Fitting an antibody to an FeS cluster biogenesis domain

A phenylalanine on a beta strand is the lone aromatic residue in a site otherwise made of aliphatic side chains, prolines and polar groups. It belongs to our target, an FeS cluster biogenesis domain-containing protein from Actinomycetota, possibly just one domain of the full protein. The binder is an antibody Fv. Every structure and binding outcome here is a computed prediction, with nothing measured at the bench.

The target: MLTLTPSAVEAVDALLHSPAVPDDAGLRIATAGESQLSVEIVPEPAPGDQVIEDGGARVFVDPEAAPMLDDVQLEARAQGDQIAFGLRPRFGGNGSGG

The starting heavy and light chains: VH: QVQLQQSGAELARPGASVKLSCKATGYTFTDYTIQWVKQRPGQGMEWIGAIMPYVGWTRYTQKFKGKATLTADKSSSTAFMQLRSLASEDSAVYYCARTPVGKGTPAFDYWGQGTTLTVSS VL: QAVVTQESALTTSPGETVTLTCRSSTGEDQIGVNYNWVQEKPDHLFTGLIGGTTNRIPGVPARFSGSLIGDKAALTITGAQTEDEAIYFCALNLLLPNVFGGGTKLTVL

Predicted complex (target, then binder):
């Protein structure tokens, strides 16, 4: 199951608390072509999405994308006024329990 | 048939404001985000920003914060872009295009025909 | 901001297979890096061809295909036709911002 690093929690929280973003909104991760993932803020989860909440962050994972995300963490990096999302391997033991 | 019909050419003076429109027909307006793009000869294509009409959420590239304001009217299925404090560098062709919301494979599938803005002193 | 780099121009002939490429400055571990291909024909006629790096948009001729080859996105035209002479833009569909390449002028002689 995908988990979020502190940088990802902070970045997603900031995006979801932009003006006009509804309370049920989340960062949706879905398949986009072969072996690719898309990332988008959506107003609500799609049917069957996995919902991951951590602090003020909410992430939705499309069922087709979920197997690709079992052993990874979502991280975020600021590059100027941009936010770049990436995946990193989860470390053994410690990452599973928080 | 999906169509994005943009408003006609605009001639403006420096310091003025203009409001461009993009009327959507042939699809459910609130299922798509409207993207706005600027094209100047020899300058390529610049993404200005986007609006999600379902909720009114807007995003802008930093260059266009304070310059452009995006709005949408769900009842008329029309998106708008207001450009303020016009200068000669704002002379360009402005396009609207759509991308689906929450589909996972966003694509700029349909484009408006463009609106030419000329700013002359 | 991410930078998108394309060939400035390519020349092909009717019936040939031609591949246009697009490279971005995004990292290898970055997600949400999805390539779009958009065709500009004379009279400012823009048509989407490919979204999600590989997905041909409905109504686009089957000779157009998108792929990821190494660290580059590619638009391949299998059996180019004279009407394929156009400018082809690659765009990154990122969360913020979307970024366009400089466009590739394709000449079909």
């Amino acid at each position: 199951m995908l988990t979020l690093t502190p940088s990802a929690v902070e970045a997603v929280d900031a995006l979801l608390h932009s003006p006009a973003v509804p309370d049920d909104a989340g960062l949706r991760i879905a398949t986009a072509g072969e072996s690719q993932l898309s990332v988008e803020i959506v107003p609500e989860p799609a049917p069957g999405d996995q919902v991951i909440e951590d602090g003020g962050a909410r992430v939705f994972v499309d069922p087709e994308a979920a197997p690709m995300l079992d052993d990874v963490q979502l991280e975020a990096r600021a590059q100027g006024d941009q936010i770049a999302f990436g995946l990193r391997p989860r470390f053994g033991g410690n990452g599973s329990g928080g | 048939q999906v169509q994005l019909q943009q408003s006609g050419a605009e001639l403006a003076r420096p310091g003025a404001s203009v409001k461009l429109s993009c009327k959507a027909t042939g699809y459910t307006f609130t299922d798509y985000t409207i993207q706005w793009v600027k094209q100047r000869p020899g300058q390529g294509m610049e993404w200005i920003g986007a609006i999600m009409p379902y909720v009114g959420w807007t995003r802008y590239t930093q260059k266009f914060k304070g310059k452009a304001t995006l709005t949408a009217d769900k009842s008329s299925s029309t998106a708008f872009m207001q450009l303020r404090s016009l200068a000669s560098e704002d002379s360009a062709v402005y396009y609207c295009a759509r991308t689906p919301v929450g589909k996972g494979t966003p694509a700029f599938d349909y484009w408006g025909q463009g609106t030419t803005l000329t700013v002359s002193s | 901001q991410a930078v998108v780099t394309q060939e400035s121009a390519l020349t092909t002939s009717p019936g040939e297979t031609v591949t246009l490429t697009c490279r971005s400055s995004t990292g290898e571990d970055q997600i949400g890096v999805n390539y779009n291909w958009v065709q500009e024909k004379p009279d400012h006629l823009f048509t989407g061809l490919i979204g999600g790096t590989t997905n041909r948009i409905p109504g686009v001729p089957a000779r157009f295909s998108g792929s990821l080859i190494g660290d580059k996105a590619a638009l391949t035209i299998t059996g180019a036709q004279t009407e394929d002479e156009a400018i082809y833009f690659c765009a990154l569909n990122l969360l913020l911002p979307n970024v366009f390449g400089g466009g590739t002028k394709l000449t079909v002689l």

Numbering runs sequentially along each chain, without an antibody scheme. Binder residues are labelled heavy or light, and unlabelled ones are the target's.

That phenylalanine is F85. At the start, light I31 in CDR-L1 nestles against it and L37, V39 and L87, while the loop's backbone hydrogen bonds to the target's strands. Heavy CDR-H2 covers V21, P22, I41 and P43, and CDR-H3 reaches R28 and E40. Each design adds swaps to the incumbent, the best design so far, and is compared with it.

The heavy V55L/light T53N variant is predicted to bind far less tightly than the incumbent. The leucine in CDR-H2 keeps P22 and extends to P43, while heavy M52 loses its own contact with that proline. In CDR-L2, the asparagine gives up the threonine's hydrogen bond to Q36. Either crowding or the missing bond could be responsible.

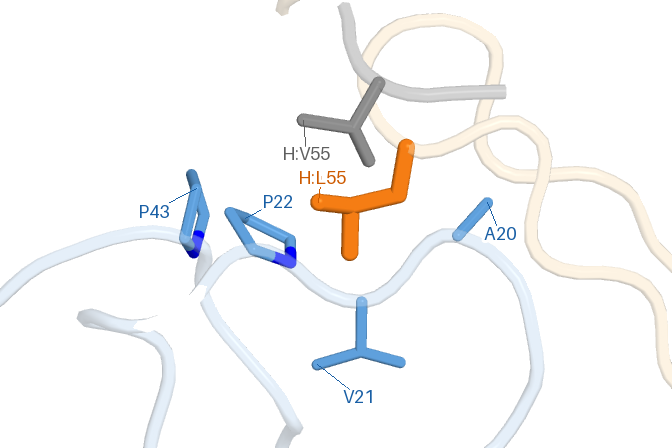
Heavy V55L near P22 and P43, with the old side chain gray, the new one orange and target residues blue. Only one of the repeated predictions is pictured each time, with dashes for its possible hydrogen bonds; the description keeps to bonds found in a majority of the models.

What light Q30I produces is much weaker predicted binding. The glutamine in CDR-L1 rests on A84, and isoleucine reaches R77 as well. Yet heavy M52 leaves P43, and heavy G102 loses its backbone hydrogen bond to E40. A branched, greasy residue here seems to disturb the fit well beyond its own loop.

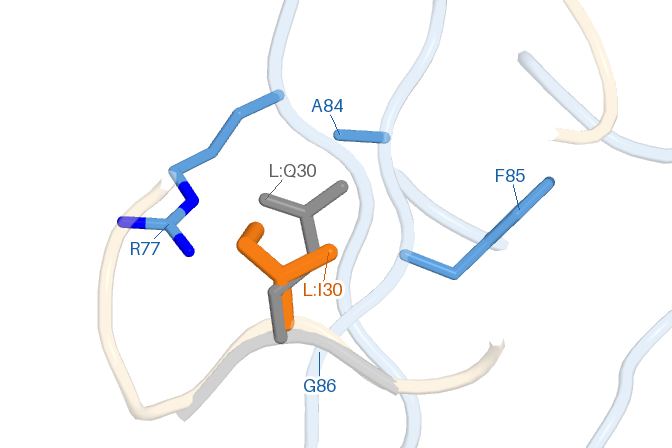
Light Q30I beside R77 and A84.

Against the incumbent, heavy Y54S/light N34Q likely ties on predicted binding. Serine abandons the tyrosine's contact with P43. In CDR-L1, the longer amide trades S38 for A32 and a hydrogen bond to the L37 backbone. Gains may offset losses, or both positions may be tolerant. The incumbent stays.

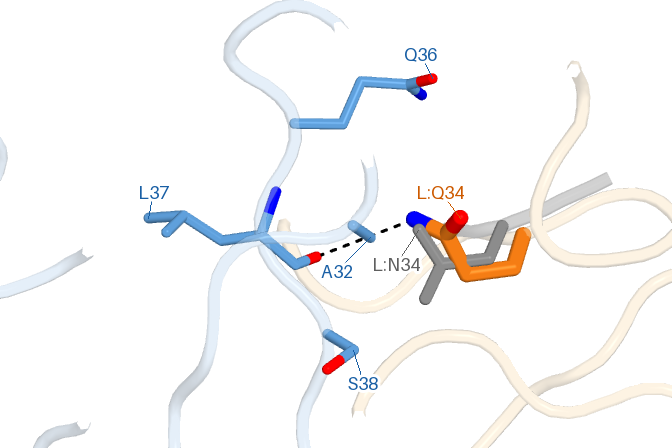
Light N34Q among A32, Q36, L37 and S38.

The light Q30L/G32I variant is expected to bind less tightly. Leucine leaves A84, and the new isoleucine takes over L37 and V39 from light I31. Its backbone bonds to F85, where the glycine's bonded to L37. The loop appears to slip along the target, so the added bulk displaces existing contacts.

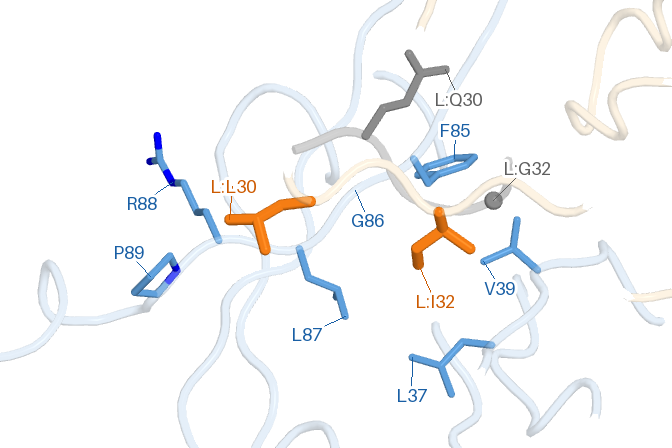
Light Q30L/G32I near L37, V39, F85 and L87, with the old binder laid onto the new pose.

Light Q30Y/N34T yields much weaker binding in the model. Tyrosine spreads across R77, A84 and F85, but the short threonine lets go of S38, and heavy G102 loses its hydrogen bond to R28. As with isoleucine in place of light Q30, touching more surface locally comes with a loss in CDR-H3.

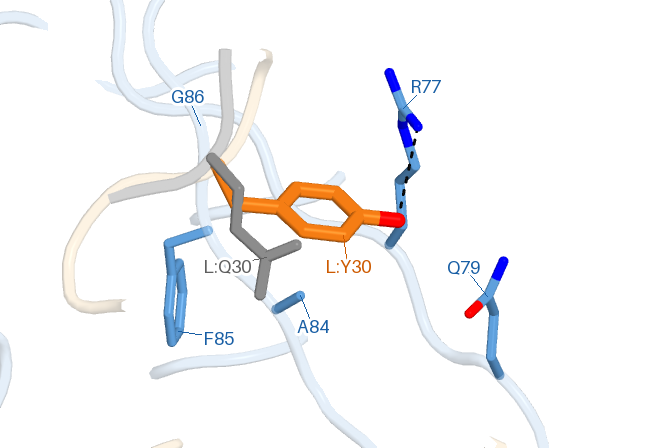
Light Q30Y beside R77, A84 and F85.

Compared with the incumbent, light D29S/V33Y likely loses heavily on predicted binding. The aspartate in CDR-L1 sits near the like-charged E75 but forms a salt bridge with R77 and a backbone bond with L87, while the valine only grazes Q36 and L37. Serine removes the charge and tyrosine adds bulk, but the model cannot place this variant reliably, so the cause stays open.

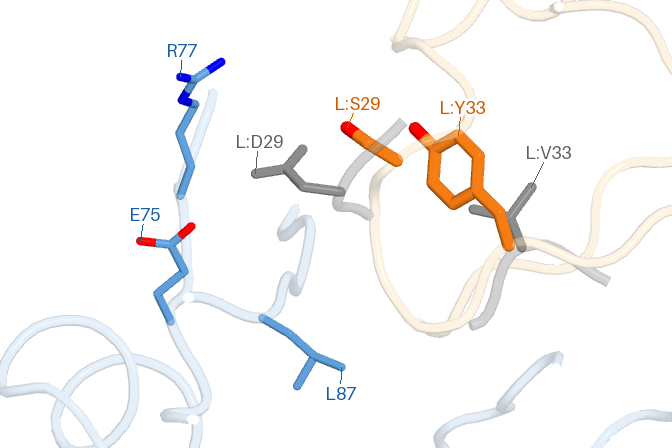
Light D29S/V33Y, shown with E75, R77 and L87.

The heavy V55M/W57E variant is predicted to bind far less tightly. Methionine reaches P43 as leucine did, and again heavy M52 loses it. The tryptophan in CDR-H2 covers V21 and I41, whereas glutamate hardly meets the target. A carboxylate is plausibly a poor substitute for a broad ring on this hydrophobic patch.

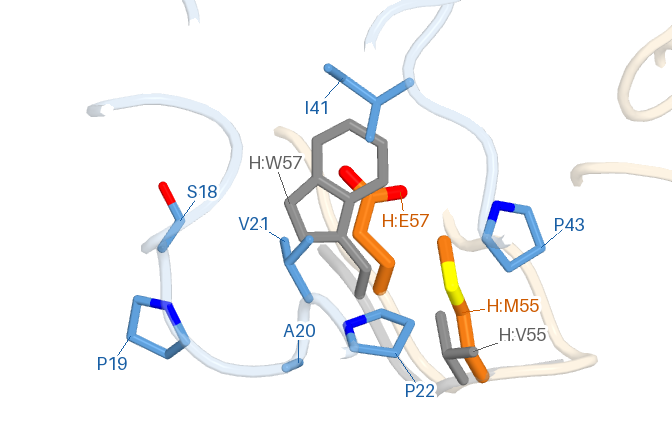
Heavy V55M/W57E near V21, P22, I41 and P43.

From light G32R/L96M comes much weaker predicted binding. The glycine pairs its backbone with L37, and the leucine in CDR-L3 merely brushes Q82. No trustworthy arrangement emerges for the variant. Arginine may be too large for a position so close to the strand, though the methionine cannot be cleared.

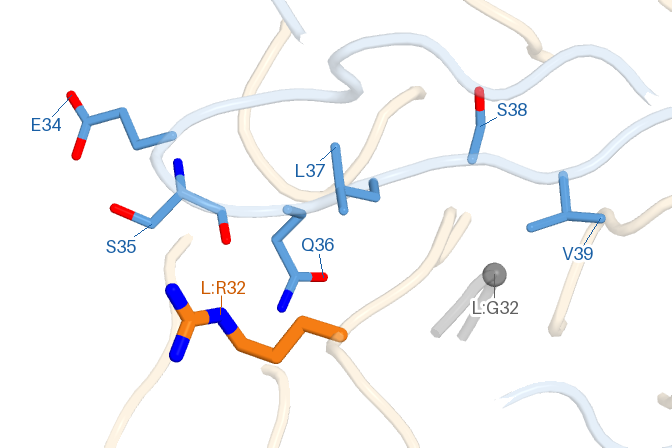
Light G32R near Q36, L37 and S38, with the variant laid onto the earlier design's pose.

Against the incumbent, heavy V55S/K103S likely wins on predicted binding. The CDR-H2 serine keeps P22 and adds a hydrogen bond to the A20 backbone, and heavy Y54 now meets P22 too. In CDR-H3, a lysine with no lasting contact becomes a serine that skims E40. A small hydroxyl seems to suit the exposed backbone near P22, though either swap could contribute. This pair becomes the incumbent.

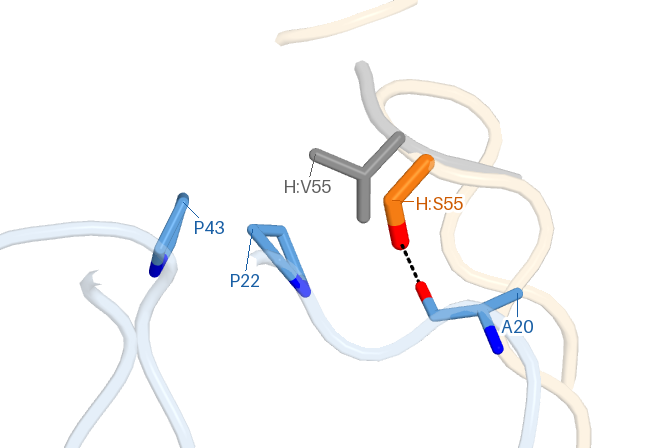
Heavy V55S beside A20, P22 and P43.

The heavy V101I/light T54S variant is computed to bind more tightly than the new incumbent. With one more carbon, the CDR-H3 residue settles onto P43, which valine only approached. The CDR-L2 serine lies against E34, and light G52 gains a backbone bond with G33. Slightly more reach in one loop and less bulk in the other may let both sit closer. Both swaps carry forward.

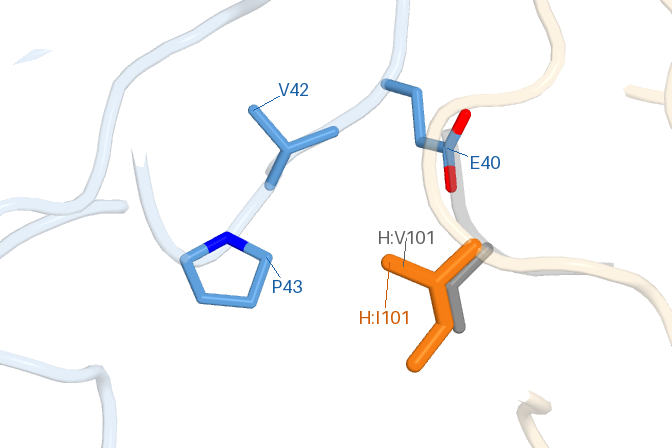
Heavy V101I next to E40, V42 and P43.

What heavy G102S/G104D produces is far weaker predicted binding. These CDR-H3 glycines hydrogen bond through their backbones to E40 and S38, respectively. Both bonds vanish, and the new side chains make only glancing contact. Glycine probably provides the closeness or the backbone angles the loop needs along this strand.

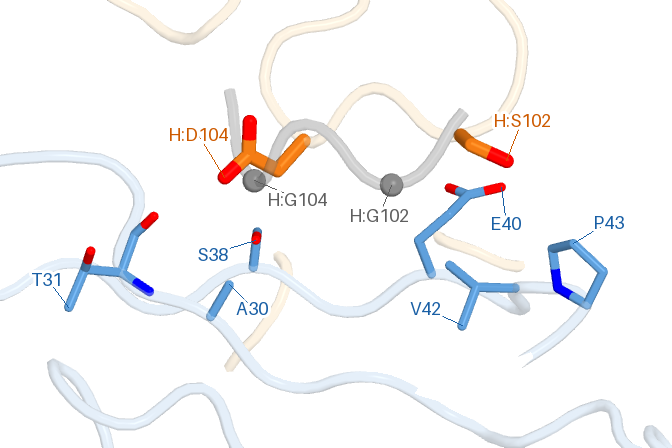
Heavy G102S/G104D near A30, S38, E40 and P43.

Set against the incumbent, light D29E/L96F likely draws on predicted binding. Glutamate loses the R77 salt bridge and the L87 backbone bond, but also escapes E75. Phenylalanine reaches L15 on a helix, while light L95 exchanges F85 for V39. The salt bridge thus looks dispensable, at least alongside this new hydrophobic contact. Neither swap is kept.

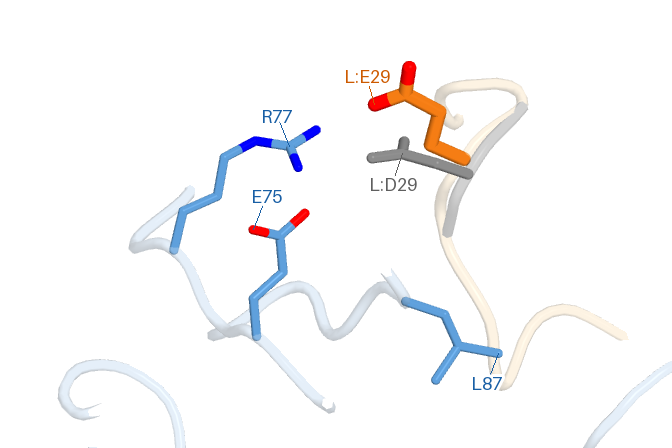
Light D29E with E75, R77 and L87.

The heavy G104A/light N34G variant is expected to bind far less tightly. It alters the glycine bonded to S38 and removes the amide that touches S38 and bonds to Q36. The resulting complex is too uncertain to read. Both swaps affect the same stretch of strand, which may leave it poorly held.

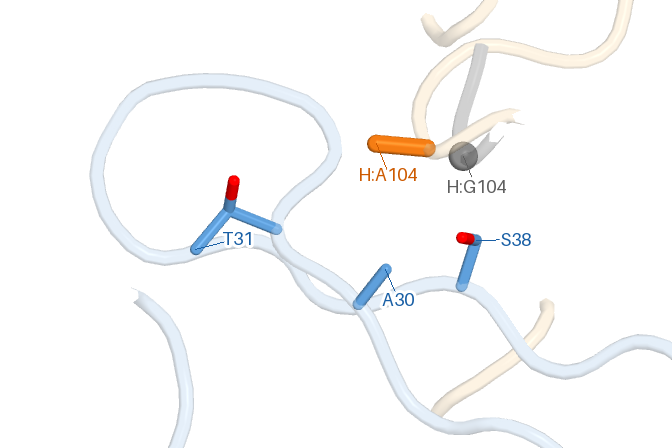
Heavy G104A beside A30, T31 and S38.

Heavy W57M results in weaker predicted binding. Methionine retains V21 and I41 and finds P22, but gives up A20. Around it, heavy S55 loses its bond to A20, heavy Y54 leaves P22 and heavy M52 leaves P43. Being hydrophobic is apparently not enough: the rigid ring may also position the rest of CDR-H2.

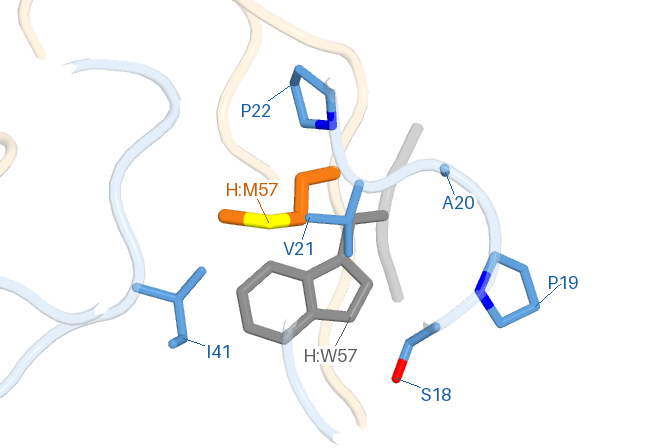
Heavy W57M among A20, V21, P22 and I41.

Against the incumbent, heavy S103L/light L96H likely loses by a wide margin on predicted binding. The new leucine reaches R28 and A46, but neighboring heavy G104 loses its bond to S38. Histidine drops even the faint contacts light L96 had around Q82. The extra bulk in CDR-H3 may pull that loop off the strand, although the histidine could share the cost.

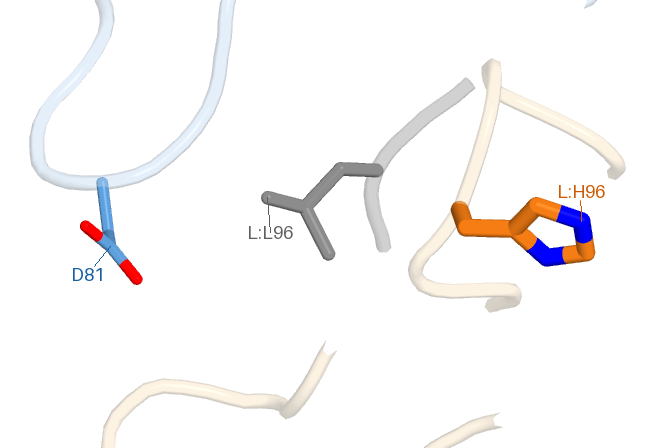
Light L96H, shown with D81.

The heavy Y54K/light I31W variant is predicted to bind much less tightly. Lysine exchanges P22 and P43 for a salt bridge with E44. Tryptophan keeps L37, V39 and L87 and reaches L74, but loses both the side-chain contact and the backbone bond with F85. Light V33 and light N34 also lose their bonds to Q36, suggesting that the ring is too big to leave CDR-L1 in place.

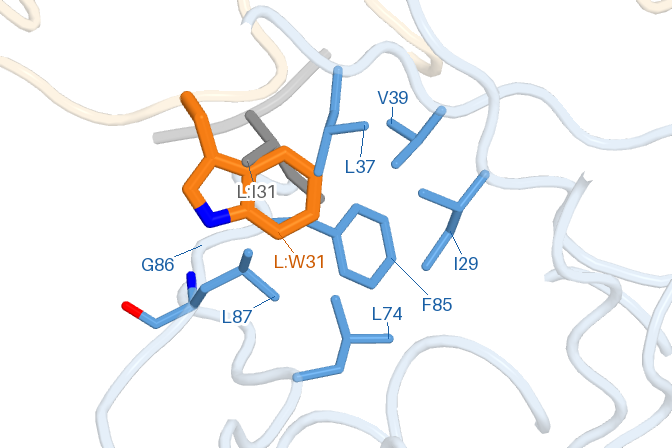
Light I31W among L37, V39, L74, F85 and L87.

What light P97Q produces is tighter predicted binding. Glutamine in CDR-L3 rests on Q82 just as proline does, so the local contact does not explain the gain. Elsewhere, heavy K65 in the framework forms a salt bridge with D81, heavy I101 adds V42, and light L95 adds V39. Releasing proline's backbone constraint may let the Fv settle more closely. The swap is kept.

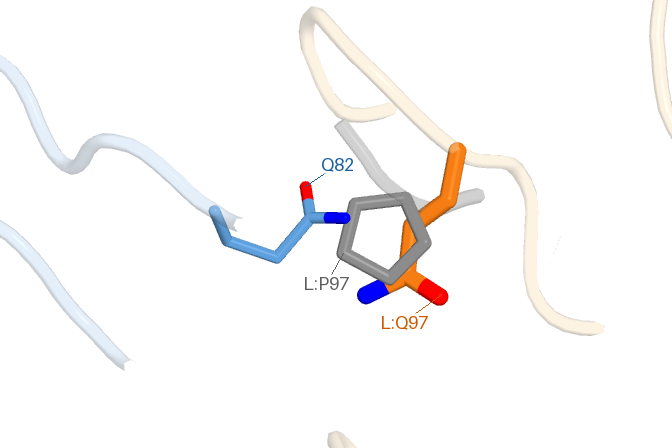
Light P97Q next to Q82.

The best design overall carries heavy V55S/V101I/K103S and light T54S/P97Q. It is predicted to bind far more tightly than the start, with a confidently modelled interface.

Its sequences: VH: QVQLQQSGAELARPGASVKLSCKATGYTFTDYTIQWVKQRPGQGMEWIGAIMPYSGWTRYTQKFKGKATLTADKSSSTAFMQLRSLASEDSAVYYCARTPIGSGTPAFDYWGQGTTLTVSS VL: QAVVTQESALTTSPGETVTLTCRSSTGEDQIGVNYNWVQEKPDHLFTGLIGGTSNRIPGVPARFSGSLIGDKAALTITGAQTEDEAIYFCALNLLLQNVFGGGTKLTVL

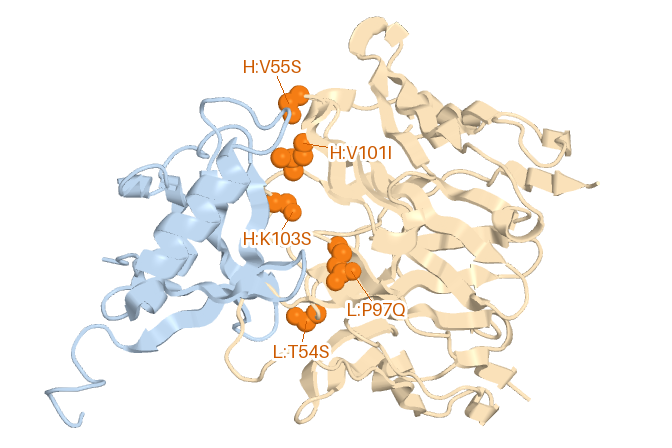
The whole final complex, with the target pale blue, the binder pale orange and side chains that differ from the start as orange spheres.

For this target, the predictions favor close backbone contact along the strand from Q36 to E40. That means keeping glycine at light 32, heavy 102 and heavy 104, and an amide side chain at light 34. The hydrophobic surface of L37, V39, F85 and L87 suits a medium aliphatic residue, isoleucine at light 31, with light L95 alongside. At light 30, glutamine fares better than any design with a hydrophobic replacement.

Over A20, V21 and I41, the predictions favor tryptophan at heavy 57, with a small hydrogen-bonding serine at heavy 55. They also favor isoleucine at heavy 101 against V42 and P43, serine at heavy 103 and light 54, and glutamine over proline at light 97. Of the swaps kept, only that last one is tested alone, so the others are best read as pairs.

What the predictions disfavor is bulk at heavy 55, heavy 103 and light 30 to 32, and charge in place of the CDR-H2 aromatics. A larger side chain often touches more of this target while its neighbors lose their hydrogen bonds, so judge each swap by what the whole interface keeps.